The target was MraZ, a transcriptional regulator from Oceanithermus. The site addressed by the binder, a helical miniprotein of 82 residues, consisted mainly of helices and loops bearing both hydrophobic and charged side chains.

Target sequence: MSKRIPSGEHPVSLDGKGRVVIPVPFREYLQDGLVLTRGFEGGIDVITLADWAKLEERLEGLPLTDPATRNFVRFYYAPAQKTKLDGQGRVLIPPTLRRFAGLTDRAVVTGVMDRIEIWDEGRFFEHLEKTRETPFVPESLRDIVI

Starting binder sequence: SEEEEDAGLTPEQRAIREEIEWLKVFARMAIRFINWLLEQVAEAAEEGNEERRRELFQIAKDMANFLKNLLRRIEELEALLQ

Folding the sequences together gives this model.
């Protein structure tokens, strides 16, 4: 993990071909190519090609006879799609990943420290609602945050 | 930064620090996967699909054991850096 991913939540539209415009703050990190795969929380994980290559190297060291390793590889590695931004900073989201994430015409792109995520907007706010049910927020700030 | 954190480390210690970093990445991913699996277990139970519920729960248990082993390995490696 070499570079810090910028923070931010960016509402975007999914076009009729399944493309999402990547917000400008994230484009530098993704300009040399990227990988899309299933996010464990229900969104789509977006990873640089450089970070993906490091992940692949470490996965080669895991015992494939271990059922946990096989399930992790099937869930996360197998659906991965290498791609790149087009000249307008857009990325095509494959149909299988759109189905997995339940993407509609409205999405959210967000940076979460060690990765970028793409979410269906409705599912993103539903996910945040689950998080709010058990918050670690100082009482003096709850009226502002919640 | 990584450069400031690596100051004063031998090449062997830097390799250990790097391995710890990647083991922590896998641990975070295991936790995320376990949480997703448990949500799928709950969904299968609500649907009355006991075969799927048991299968998903077994995978979650396997991942929990994997996570436990990762955490133990991290502790062992951190002890080598003291």
């Amino acid at each position: 993990m070499s570079k810090r991913i910028p923070s931010g939540e960016h509402p975007v539209s999914l076009d009729g071909k399944g493309r999402v415009v990547i917000p400008v703050p994230f484009r530098e990190y993704l300009q040399d190519g990227l990988v899309l795969t299933r996010g464990f929380e229900g969104g789509i994980d977006v990873i640089t090609l450089a970070d993906w290559a490091k992940l692949e190297e470490r996965l080669e060291g895991l015992p494939l006879t271990d059922p946990a390793t096989r399930n992790f590889v099937r869930f996360y590695y197998a659906p991965a799609q290498k791609t790149k931004l087009d000249g307008q900073g857009r990325v095509l989201i494959p149909p299988t990943l759109r189905r997995f994430a339940g993407l509609t015409d409205r999405a959210v792109v967000t940076g979460v420290m060690d990765r970028i995520e793409i979410w269906d907007e409705g599912r993103f706010f539903e996910h945040l609602e689950k998080t709010r049910e058990t918050p670690f927020v100082p009482e003096s700030l709850r009226d502002i945050v919640i | 930064s990584e450069e400031e954190e690596d100051a004063g480390l031998t090449p062997e210690q830097r390799a250990i620090r790097e391995e710890i970093e990647w083991l922590k990445v896998f641990a975070r991913m295991a936790i995320r996967f376990i949480n997703w699996l448990l949500e799928q277990v709950a969904e299968a139970a609500e649907e009355g699909n006991e075969e799927r519920r048991r299968e998903l729960f077994q995978i979650a248990k396997d991942m929990a054991n994997f996570l436990k082993n990762l955490l133990r390995r991290i502790e062992e490696l951190e002890a080598l850096l003291q």

The binder's first helix lay against target L55, F40, F72 and F75, with salt bridges to R58, E41, D45 and D114, while its second met target L62, A68 and N71. All structures and effects on binding were computed rather than measured. Each step modified the parent, meaning the best design up to that point.

## Step 1: F66W

Binder F66, which rested against target L62 and A68, was replaced with tryptophan. According to the structural model, this greatly increased binding, and the variant became the parent. W66 kept both contacts and added target F72, suggesting that the larger indole ring filled this hydrophobic patch better. The gain came although binder R28 lost its salt bridge to target D114, and binder M29 its contact with target L55.

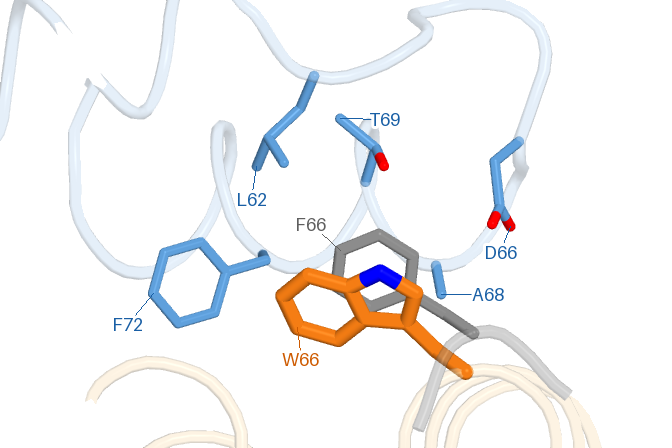
F66W near target L62, A68 and F72, with the old side chain gray, the new one orange and target residues blue. Here and below, any dashes link polar atoms that lie close in one sampled model; the text goes by what most predictions agree on, which may be fewer bonds.

## Step 2: I59E, M63V and W66F

In the parent, I59 touched target N71, M63 met A68 and F72, and W66 met L62, A68 and F72. With all three replaced, predicted binding was much weakened, and the parent was retained. E59 still reached N71, but V63 only grazed A68, and F66 kept A68 alone. Thinner hydrophobic packing probably outweighed a new contact between binder L67 and target V145.

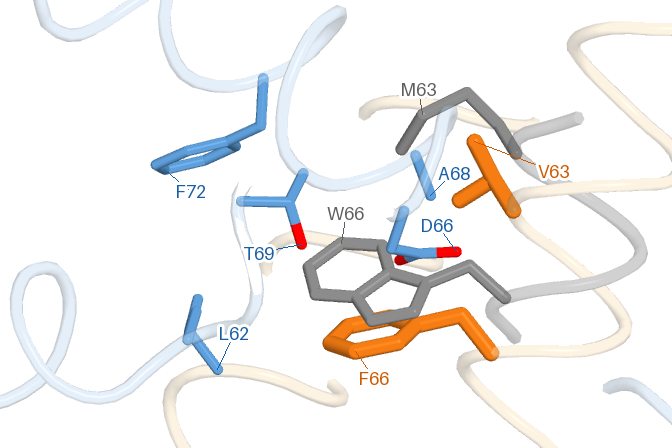
W66F and M63V beside target L62, A68 and F72.

## Step 3: R28H, R32W and F33L

Binder R28 brushed target I144, R32 formed salt bridges with E41 and D45, and F33 sat among F40, N71, F72 and F75. The replacements were expected to lower affinity sharply and were dropped. The variant could not be placed reliably on the target. Loss of the charge pairs and an aromatic ring was a plausible cause, though their shares could not be separated.

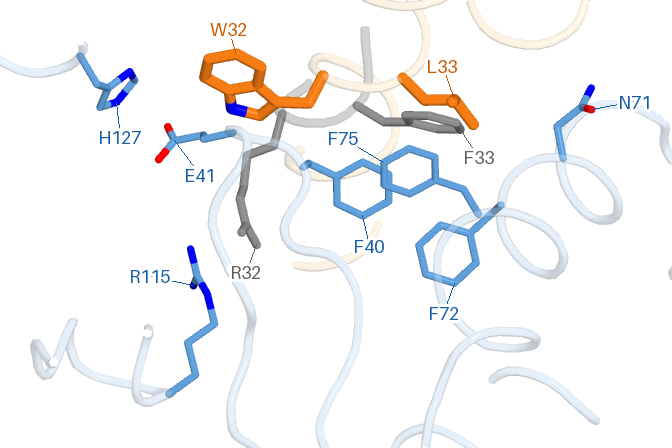
R32W and F33L with target F40, E41, F72 and F75.

## Step 4: E21R

This replacement reversed the charge of binder E21, which had no stable target contact. Incorporating it was predicted to make little difference to affinity, so the parent stayed. Arginine likewise found no partner, consistent with a position outside the interface.

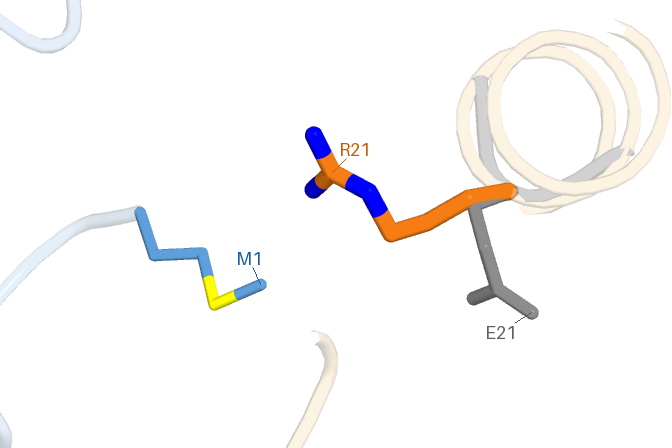
E21R with target M1.

## Step 5: M63Y and W66S

Binder M63 and W66 shared target A68 and F72, with W66 also touching L62. In the model, replacing them greatly decreased binding, and neither change was kept. No dependable bound arrangement emerged. Small, polar serine presumably could not cover the tryptophan's patch, and tyrosine may also have fitted poorly.

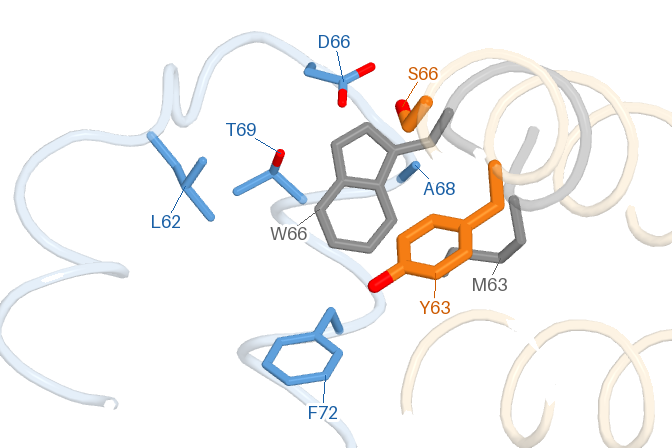
W66S and M63Y near target L62, A68 and F72.

## Step 6: E18Q, V41I and N65R

Binder E18 formed a salt bridge with target R58, whereas V41 and N65 had no lasting contacts. Computed binding improved relative to the parent, and all three replacements were carried forward. Q18 gave up its bridge and I41 remained unengaged, but R65 paired with target D66. This new charge pair was the likeliest source of the gain, although N65R was never tested alone.

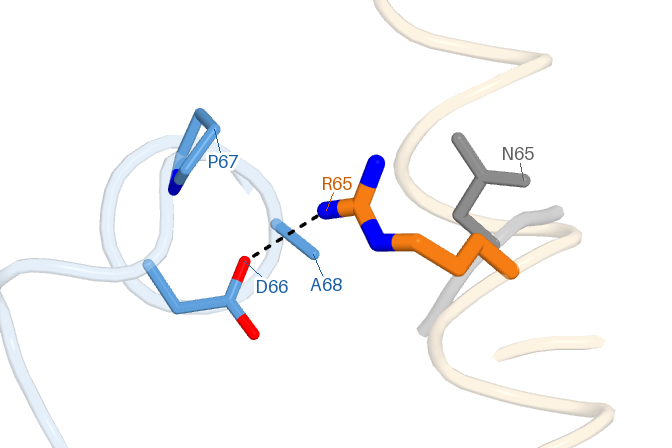
N65R beside target D66, P67 and A68.

## Step 7: E21R

Binder E21, still without a target partner, was replaced with arginine in the new parent. The change was expected to leave affinity essentially intact and was not adopted. R21 again made no steady contact, probably lying too far from the target for its charge to matter.

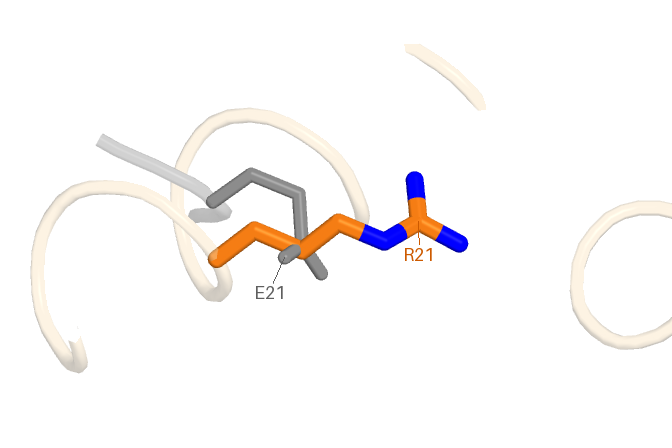
E21R, with no target residue near enough to be drawn.

## Step 8: R65Q and W66V

Binder R65 paired with target D66, and W66 covered L62, A68 and F72. Incorporating both replacements was predicted to reduce affinity severely, leaving the parent in place. The modelled complex was too uncertain to assign contacts. Glutamine lacks the charge and valine the reach of the residues they replaced, so both may have contributed.

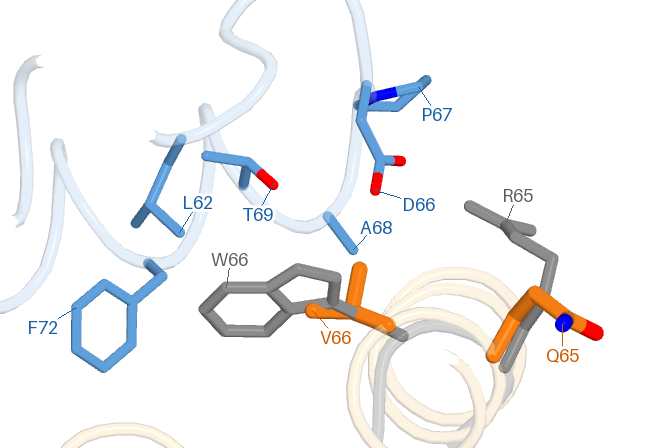
W66V and R65Q with target L62, D66, A68 and F72.

## Step 9: L23H

Histidine replaced binder L23, which made no consistent target contact. According to the model, binding was about the same, and leucine was retained. H23 also stayed clear of the target, which may explain why a more polar side chain was tolerated.

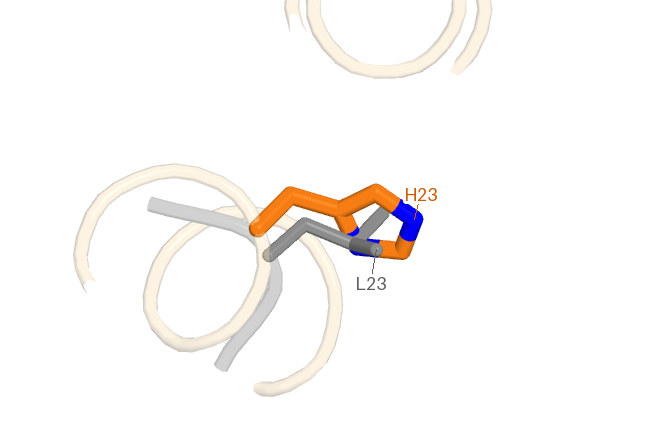
L23H, with no target residue within drawing distance.

## Step 10: L38P and R65Y

Binder L38 had no steady contact in this parent, while R65 bridged to target D66. Predicted binding was far weaker after the replacements, which were discarded. No trustworthy placement was obtained. Proline may have disrupted the first helix, and neutral tyrosine could not have preserved the salt bridge.

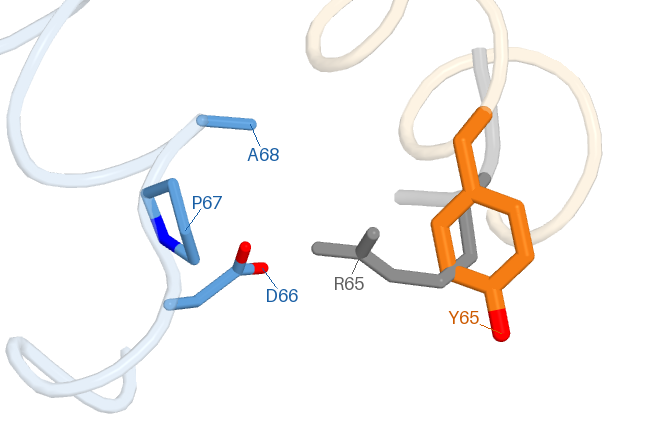
R65Y near target D66, P67 and A68.

## Step 11: F33H and W36H

Binder F33 and W36 both lay against target F40 and F75, and F33 also reached N71 and F72. The two histidines were expected to lower affinity greatly and were not kept. H33 held only F40 and F75, while H36 touched F40 and E41. Smaller, more polar rings apparently suited this aromatic surface poorly, even though binder F26 gained target F72 and binder L38 gained target F136.

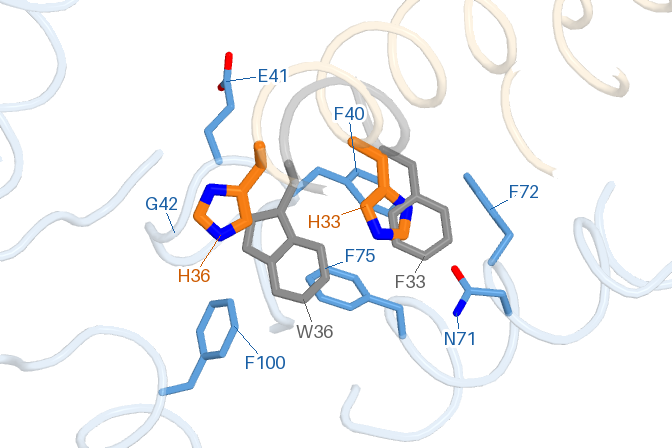
F33H and W36H among target F40, E41, F72 and F75.

## Step 12: R32Y, F33E and A64F

Binder R32 paired with target E41 and D45, F33 occupied the cluster of F40, F72 and F75, and A64 had no regular partner. Incorporating these replacements was computed to reduce affinity steeply, so the parent stood. The binding geometry was unresolved, but removing a positive charge and adding a negative one near acidic and aromatic target residues was probably unfavorable.

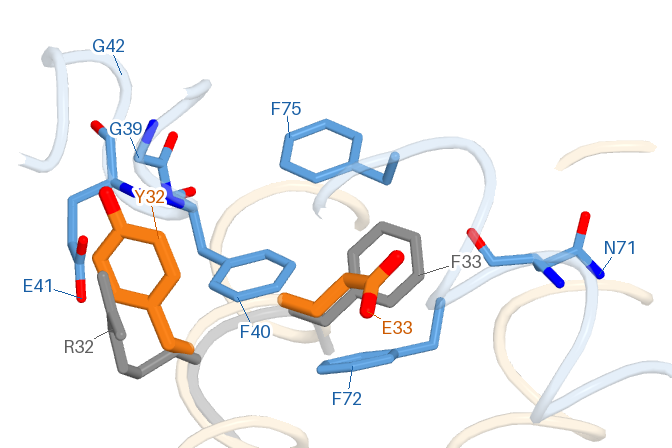
R32Y and F33E, overlaid on the parent's pose, with target F40, E41, F72 and F75.

## Step 13: F26D, W36F and R65P

Binder F26 contacted target L55, R58, L59 and L62, W36 met F40 and F75, and R65 paired with D66. The model indicated a large decrease in binding, and the variant was set aside. Its contacts could not be established. A charge among the leucines, a smaller ring at position 36 and a proline within the second helix were all possible causes.

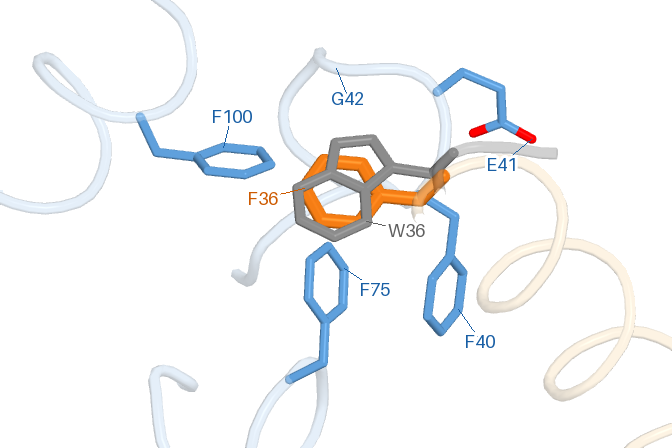
W36F, overlaid on the parent's pose, near target F40, E41 and F75.

## Step 14: A45G and M63I

Binder A45 lacked a stable contact, and M63 rested on target A68. Predicted binding improved relative to the parent, and both replacements were adopted. G45 stayed unengaged, I63 kept A68, and binder W66 gained target T69. Isoleucine may have adjusted the packing around the tryptophan, but the contacts did not settle which replacement mattered.

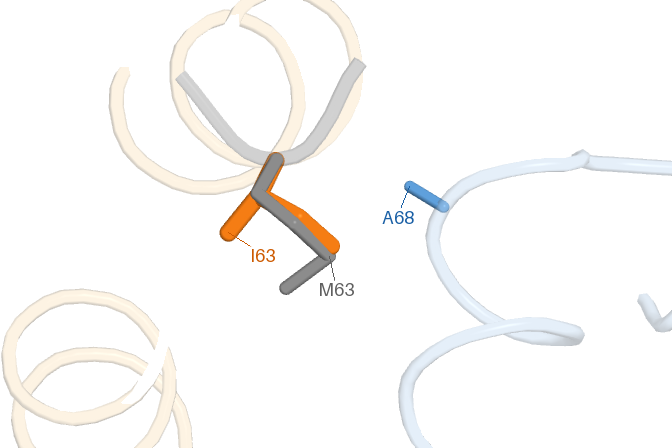
M63I beside target A68.

## Step 15: M29I and F33S

Binder M29 touched target F40, F72 and Y76, next to F33 on F40, N71, F72 and F75. Replacing both was expected to lower affinity substantially, and the parent was kept. The model offered no reliable complex. Shortening two neighboring side chains likely left the target's aromatic cluster poorly covered.

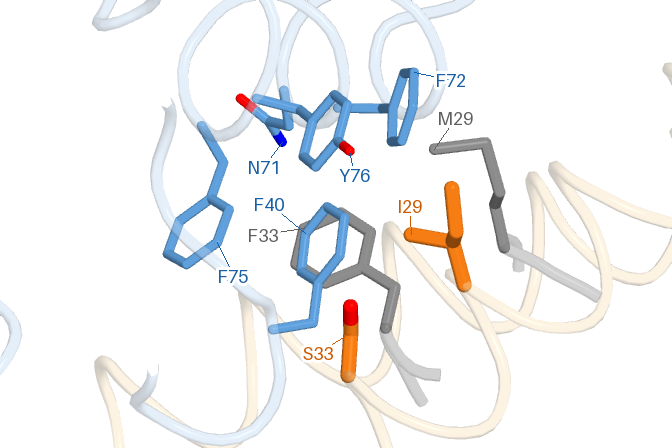
M29I and F33S with target F40, F72, F75 and Y76.

## Step 16: W66F

Binder W66, now touching target L62, A68, T69 and F72, was returned to phenylalanine. This was predicted to reduce affinity, so tryptophan stayed. F66 lost T69, binder D62 lost target A68, and binder R65 no longer bridged to target D66, although binder I63 gained target F72. The larger ring thus seemed to support its neighbors' contacts as well as its own.

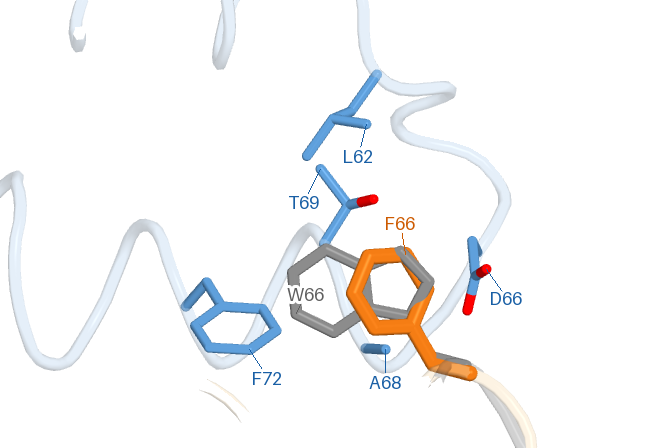
W66F near target L62, D66, A68, T69 and F72.

## Step 17: L71V

Binder L71, which only skimmed target V145, was shortened to valine. According to the model, binding was largely unaffected, and the parent was retained. V71 lost that marginal contact, which had probably contributed little.

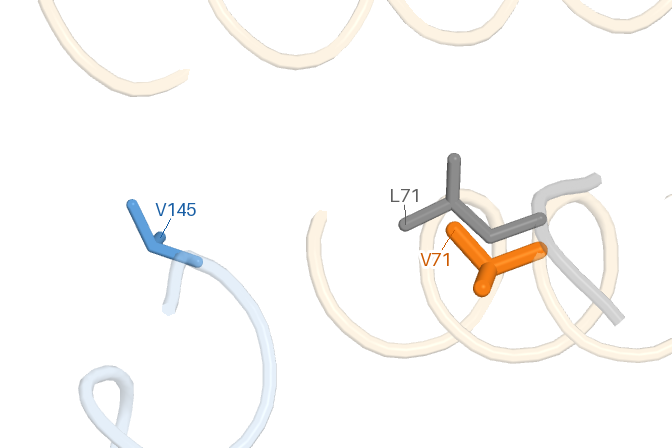
L71V beside target V145.

## The best design and what the predictions favored

The best design came from step 14. It carried E18Q, V41I, A45G, M63I, N65R and F66W, and its predicted binding was far better than that of the start.

Final binder sequence: SEEEEDAGLTPEQRAIRQEIEWLKVFARMAIRFINWLLEQIAEAGEEGNEERRRELFQIAKDIARWLKNLLRRIEELEALLQ

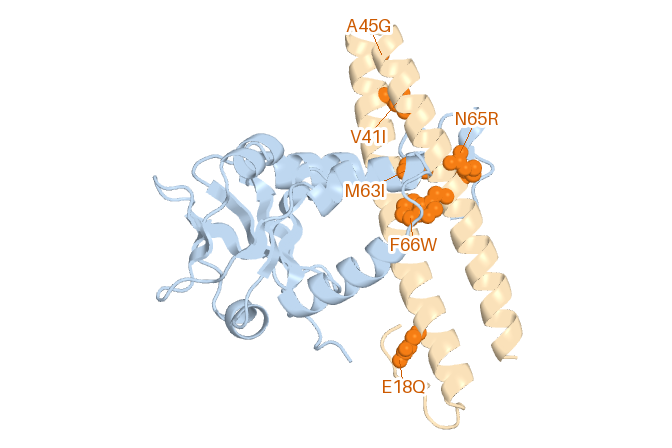
The final complex, with the target pale blue, the binder pale orange and side chains differing from the start as orange spheres.

The predictions favored broad hydrophobic coverage bordered by complementary charges. The clearest preference, isolated in both directions, was tryptophan over phenylalanine at binder position 66, against target L62, A68, T69 and F72. Combined replacements gave less direct support to binder M29, F33 and W36 on the target's aromatic cluster, F26 on its leucines, and I63 on its A68. They likewise favored binder arginines at position 32, facing target E41 and D45, and at 65, facing target D66. Binder E19 and W22 also engaged the target around R58 but were never varied.

The predictions argued against small or polar residues at the main hydrophobic positions, loss of either arginine, and proline within the helices, though each was seen only alongside other changes. Single replacements at the peripheral binder positions 21, 23 and 71 made little predicted difference.